Interviewer: The target is a DUF3102 domain-containing protein from Caudoviricetes: MNEIATNDFDYSLLDAKTKEFLEERANIIYGIQSKSAYEIGKQLAKAQKELSTRGYGCFEEWYRSLGFKTTKAYEYINHFKFVSSQNEETKINFFESLPKTLQAQVSKPSANPEVNQAVFDGDITTHKEYKEIIALEKKSD

The starting minibinder is: HLSKKEKKELKKEKLEILKKAQKKLAESVQKLNNAMEKFKKKYKDDPNSKSFKEEQEKLDEKWDSLEEKDDTIEELIKKVLKEQ

Backbone model:
């Protein structure tokens, strides 16, 4: 089941004060989700290292017993590694306020750092916009 | 005409096939994630060259394909678990 695209909510129907209030609630929620994802990714990374010598499939059987499908397990690991590689608190805080699906794109090891910079500059705010920019970069060749 | 025992054995066989597919998928995802890490190191100083964009496209297409497979296998396992 595909996750419904988040955050194309039309705030233009609301007054500025209500919009600001709701945006703060969303940022706090994204921060909680991101902190949780970081800690989950940390534990998954520790388990992966511990089980690396136990033969093929042991790590997979373990995280599946906890309810993780494979691509989600690696998304969490990548999230943890991305945040761990950042040195600027303001950049980490901004990343943690992004929608979950956008966090997943930015934290991929293969992510284009210049496209990621557009996210950090506020020019890309949704997963849909991110995918559209990647598609345009592909066609420019 | 399948007995209750035979239906239970068929369900078990279907789950074994799907779990085997999950293990093969897990190997593919691990290899892809390792390839993405190597890609990152290879291009850290040249992130917008033609070869960067071509390799990134292949990696992203492969990831999306594996994610669809992961979802599909998960749904099939859930369906088989509901079977009587």
């Amino acid at each position: 089941m595909n996750e419904i695209a988040t955050n194309d909510f039309d705030y233009s129907l609301l007054d500025a004060k209500t919009k600001e209030f709701l945006e703060e609630r969303a940022n706090i929620i994204y921060g909680i989700q991101s902190k949780s994802a970081y800690e989950i990714g940390k534990q998954l990374a520790k388990a992966q290292k511990e089980l690396s010598t136990r033969g093929y499939g042991c790590f997979e059987e373990w995280y599946r017993s906890l309810g993780f499908k494979t691509t989600k397990a690696y998304e969490y690991i990548n999230h943890f590694k991305f945040v761990s590689s950042q040195n600027e608190e303001t950049k980490i805080n901004f990343f943690e306020s992004l929608p979950k699906t956008l966090q997943a794109q930015v934290s991929k090891p293969s992510a284009n750092p210049e496209v990621n910079q557009a996210v950090f500059d506020g020019d890309i705010t949704t997963h849909k916009e991110y995918k559209e920019i990647i598609a345009l970069e592909k066609k420019s060749d | 005409h399948l007995s209750k025992k035979e239906k239970k054995e068929l369900k078990k066989e279907k789950l074994e096939i799907l779990k085997k597919a999950q293990k093969k998928l897990a190997e593919s995802v691990q290899k892809l994630n390792n390839a993405m890490e190597k890609f990152k190191k290879k291009y850290k100083d040249d992130p917008n060259s033609k070869s960067f964009k071509e390799e990134q496209e292949k990696l992203d297409e492969k990831w999306d394909s594996l994610e669809e497979k992961d979802d599909t296998i998960e749904e099939l396992i859930k369906k088989v678990l509901k079977e009587q």

Designer: All structures and binding outcomes here are computed, not measured.

Interviewer: Binder V29, in helix 1, rests on target T70 and Y74. Binder Q56, in helix 2, hydrogen-bonds to target S110's backbone. What do V29Y and Q56Y do to the interaction?

Designer: They loosen it greatly in the prediction, leaving no reliable bound arrangement. At least one tyrosine is probably too bulky. The starting design remains our template, the best so far.

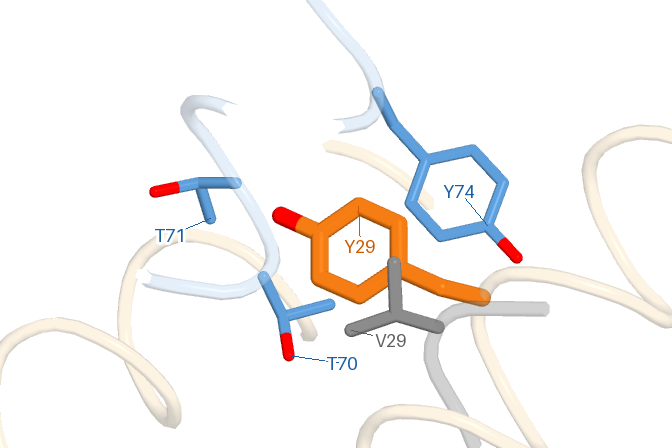
V29Y near target T70, T71 and Y74, with the old side chain gray, the new one orange and target residues blue. These views use one predicted model apiece and draw its polar contacts as dashes; the description keeps to bonds found in a majority of the models.

Interviewer: Binder K23 forms a salt bridge with target E61, and binder L66 grazes target T71. Would you expect K23G and L66I to loosen the hold?

Designer: No, the predicted hold is about the same, so the template stays. Glycine loses the bridge, but I66 settles against target T71 and binder W63 against target Y74 and E75, perhaps compensating.

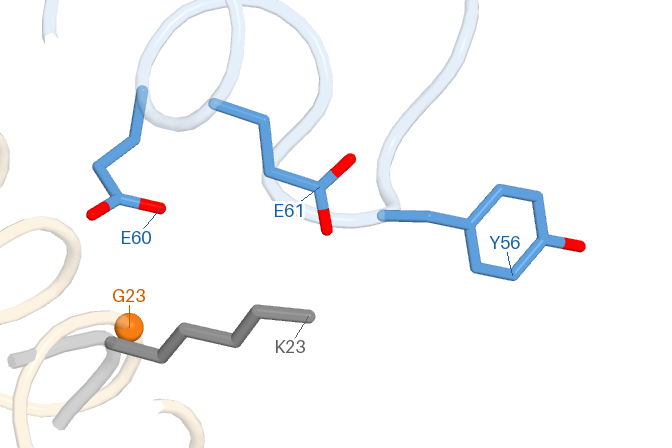
K23G near target Y56, E60 and E61.

Interviewer: Binder K40 lies against target P109, and binder Q56 bonds to neighbouring S110. K40E with Q56R: gain, loss or wash?

Designer: A predicted gain, making this mutant the template. Both contacts persist, while R56 adds packing against target S110 and N112, and binder Y43 meets target P113. Fuller coverage of this loop may explain it.

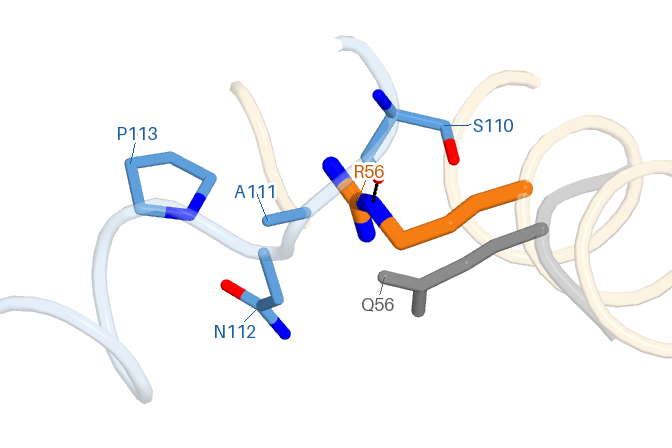
Q56R beside target S110 through P113.

Interviewer: Binder E40 touches target P109, and binder E61 pairs with target K138. The mutant with E40Y and E61P binds about as well as the template: true or false?

Designer: False; predicted binding is far worse, with no trustworthy placement. Proline probably disrupts helix 2, though the tyrosine could also crowd the target loop.

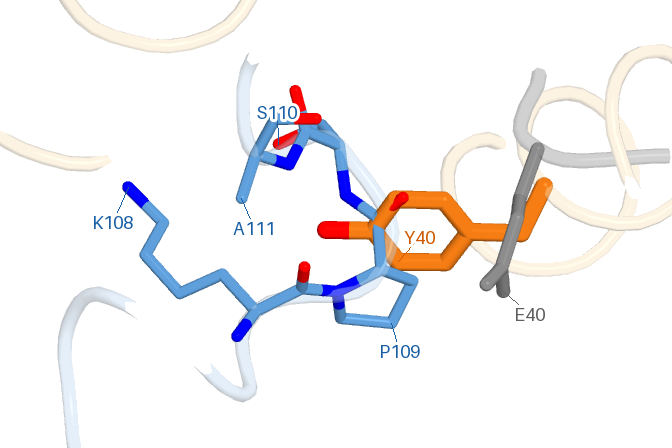
E40Y, laid onto the template's pose, beside target K108 through A111.

Interviewer: Binder E37 and D71 form salt bridges with target K81 and K69, respectively, and binder L59 touches target S110. Do E37R, L59M and D71I tighten or loosen the modelled complex?

Designer: They loosen it. R37 hydrogen-bonds to target N78 but puts positive charge beside K81, while M59 and I71 only skim their partners. Losing the charge pairing is a likely cause.

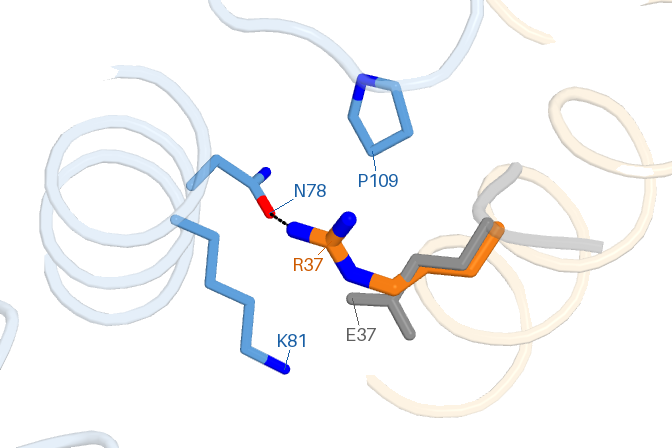
E37R near target N78, K81 and P109.

Interviewer: Binder K19, in helix 1, has no lasting contact, and E74, in helix 2, just brushes target K69. Say what K19R and E74D do to the interaction.

Designer: They tighten the predicted interaction and join the template. R19 forms a salt bridge with target E60, despite positive R64 nearby, and the shorter D74 sits against target K69. Either could be responsible.

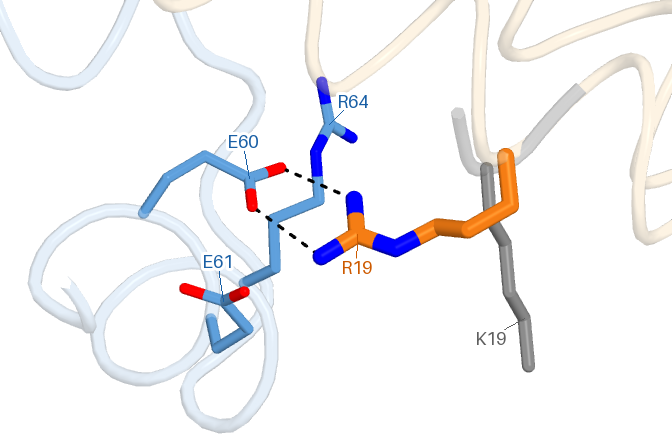
K19R near target E60, E61 and R64.

Interviewer: In helix 2, F52 has no steady partner, E57 touches target K138, and D71 pairs with target K69. Would you expect F52L, E57I and D71N to loosen the hold?

Designer: No, the predicted hold tightens, and all three are carried forward. L52 remains unengaged, I57 still touches target K138, and N71 hydrogen-bonds to target K69. Binder R56 and D60 gain salt bridges to target E137 and K138, respectively, so the benefit may be indirect.

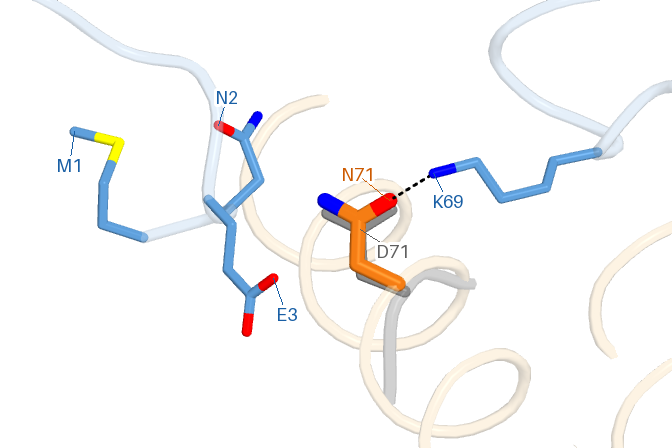
D71N near target K69, M1, N2 and E3.

Interviewer: In helix 1, Q30 leans on target Y74, and Y43 on target P113. Quick check on Q30H with Y43H: gain, loss or wash?

Designer: A predicted wash. H30 hydrogen-bonds to target Y74, and H43 still meets target P113. Histidine seems an adequate substitute, but the template stands.

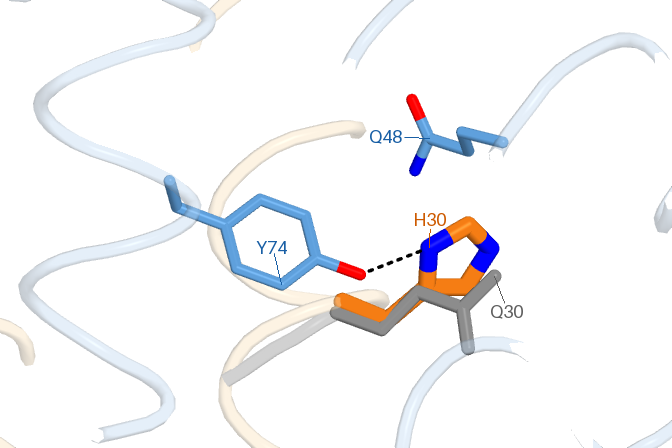
Q30H near target Q48 and Y74.

Interviewer: Binder Q30 touches target Y74, and binder N71 bonds to target K69. Claim: Q30F with N71D leaves binding about equal. True or false?

Designer: True, as modelled. F30 contacts target Y56 and Y74, and D71 restores the salt bridge. That suggests asparagine at 71 isn't essential to the earlier gain, although F30 could mask a loss.

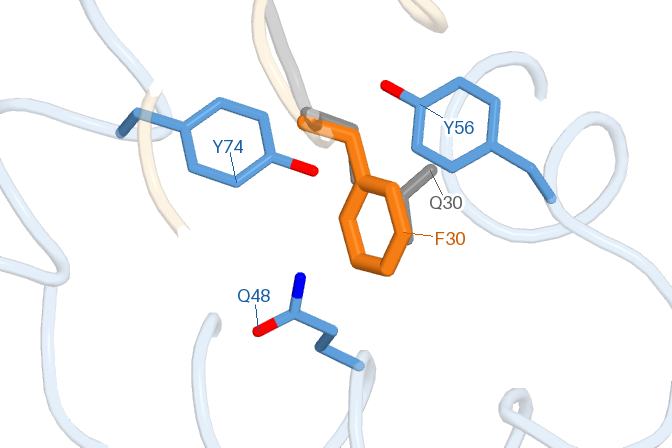
Q30F near target Q48, Y56 and Y74.

Interviewer: Binder R19 pairs with target E60. Binder D70 pairs with target R64 and hydrogen-bonds to T70 and T71. Do R19Y and D70Q tighten or loosen the modelled complex?

Designer: They loosen it sharply. Q70 keeps the hydrogen bonds, but both positions lose their salt bridges, and binder N71 and D74 lose their contacts with target K69. Charge probably matters here, though neither change is isolated.

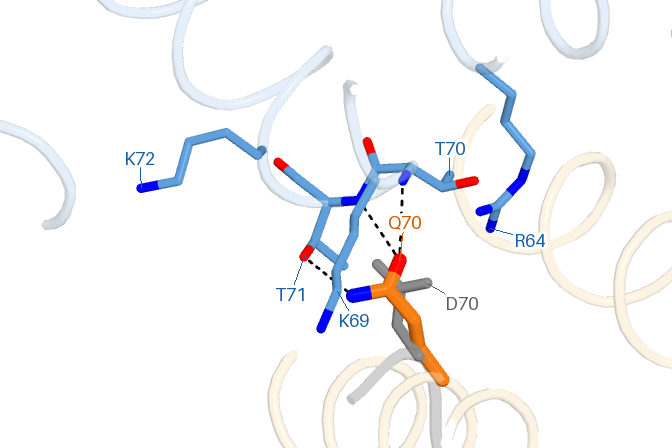
D70Q near target R64, K69, T70 and T71.

Interviewer: Binder K8 and L10, in helix 1, and K79, in helix 2, have no regular target contact. What do K8E, L10I and K79A do?

Designer: Nothing notable; the predicted interaction holds, presumably because the replacements also stay off the interface.

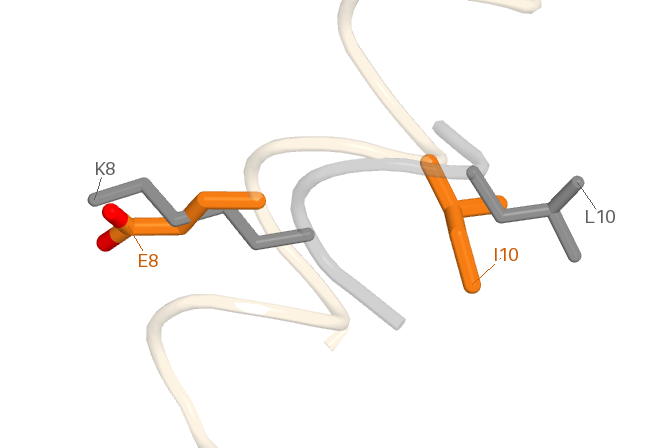
K8E and L10I, with no target residue close enough to draw.

Interviewer: Binder M36 lies along target K108 through S110, while binder E37 and D64 pair with target K81 and K131. Would you expect M36F, E37K and D64N to loosen the hold?

Designer: Yes, the predicted hold loosens. F36 loses target K108, K37 faces positive target K81, and N64 trades its bridge for a hydrogen bond to target K108. Binder N33 also releases target N78. Repulsion at 37 is again plausible, but the other changes may contribute.

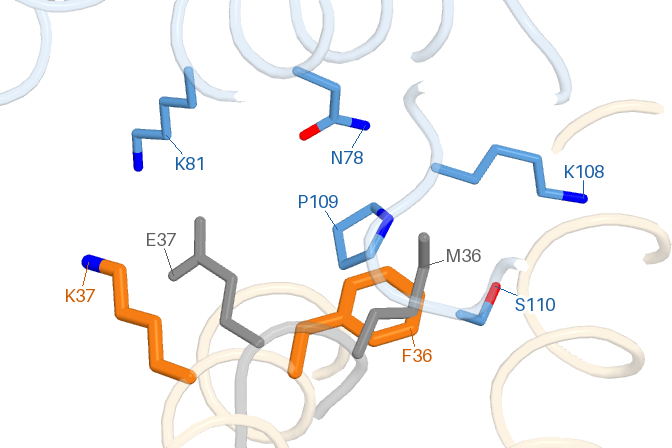
M36F and E37K near target N78, K81 and K108 through S110.

Interviewer: Binder Q30 meets target Y74, and F39, further along helix 1, meets target S110. Q30H with F39H: gain, loss or wash?

Designer: A wash, by prediction. H30 hydrogen-bonds to target Y74, and H39 stays against target S110, which apparently accepts a more polar ring.

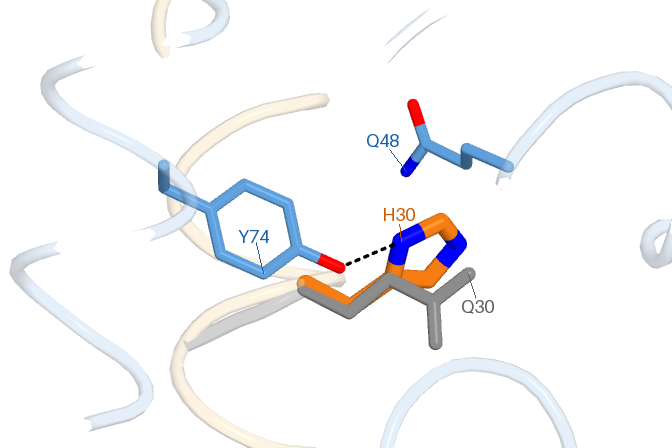
Q30H beside target Q48 and Y74.

Interviewer: Binder R56 touches target N112 and pairs with E137, while binder I77 has no steady partner. The mutant with R56A and I77V roughly matches the template: true or false?

Designer: True in the prediction. A56 only grazes target S110, and V77 stays unengaged. Arginine looks dispensable in this template, perhaps because new contacts compensate, including binder Y43 against target N112.

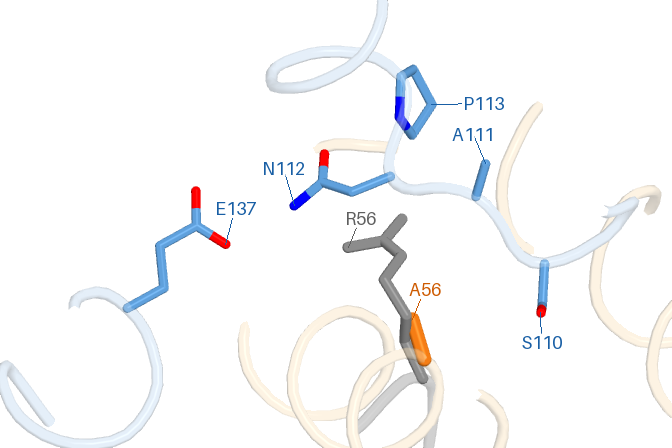
R56A near target S110, N112 and E137.

Interviewer: Binder F39 rests on target S110, and E54, in helix 2, makes no lasting contact. Do F39H and E54K tighten or loosen the complex?

Designer: Neither; modelled binding is about the same. H39 preserves the contact, and K54 scarcely reaches target D141, probably too little to matter.

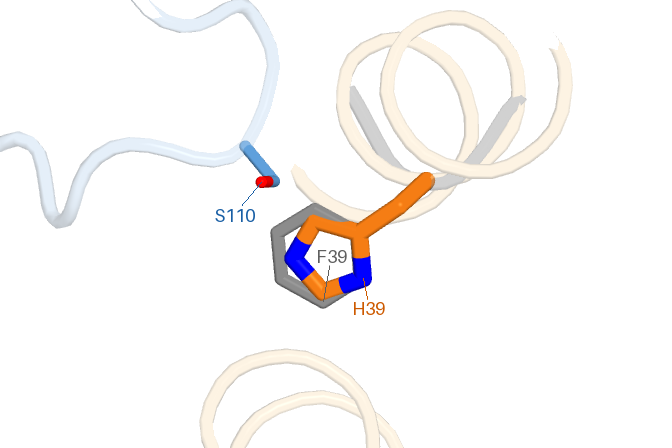
F39H beside target S110.

Interviewer: Binder Q30, F39 and Y43 touch target Y74, S110 and P113, respectively. What do Q30H, F39H and Y43H do together?

Designer: Nothing notable; the predicted interaction holds. Each histidine keeps its partner, which likely explains the tolerance, and H30 also reaches target Y56.

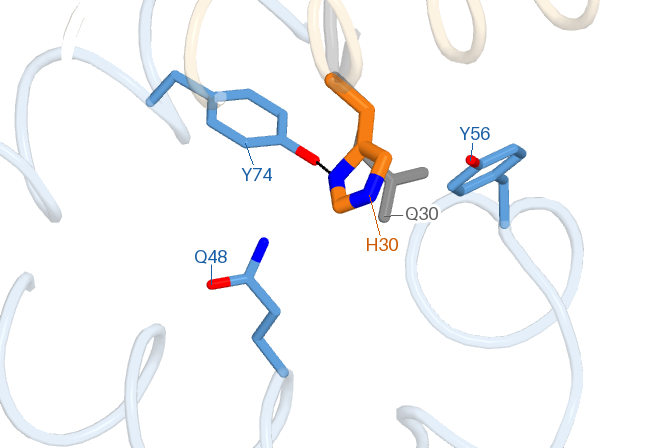
Q30H near target Q48, Y56 and Y74.

Interviewer: Which design is best overall?

Designer: The template carrying K19R, K40E, F52L, Q56R, E57I, D71N and E74D, predicted to bind far better than the start: HLSKKEKKELKKEKLEILRKAQKKLAESVQKLNNAMEKFEKKYKDDPNSKSLKEERIKLDEKWDSLEEKDNTIDELIKKVLKEQ

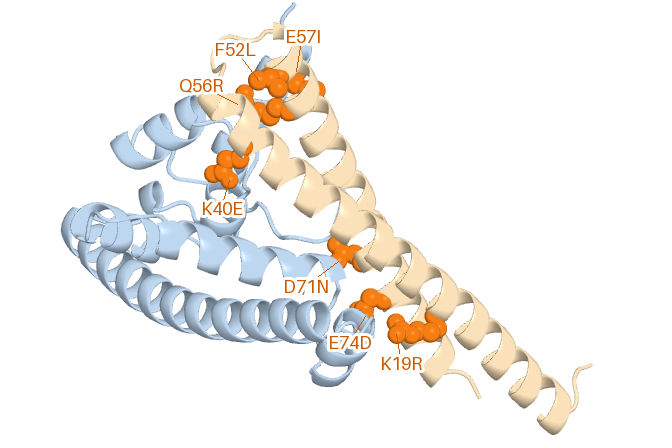
The final complex, with the target pale blue, the binder pale orange and changed side chains as orange spheres.

Interviewer: What does this target want from a binder?

Designer: The predictions favor matched charges along both helices: arginine at 19 for target E60, and acids at 37 for target K81, at 70 for target R64, and at 60 and 64 for the target lysines around K131. Short polar or acidic residues at 71 and 74 suit target K69.

They also favor close packing, with compact V29 and polar N33 against target Y74, W63 against target T71 and K108, and M36 and E40 along the target's P109 loop. Binder positions 30, 39 and 43 tolerate histidine, and 56 tolerates alanine.

The predictions argue against positive charge at 37, proline within helix 2, losing the charges at 19 and 70 together, and tyrosines at 29, 40 or 56. Because the changes come in groups, each single-position preference remains an inference.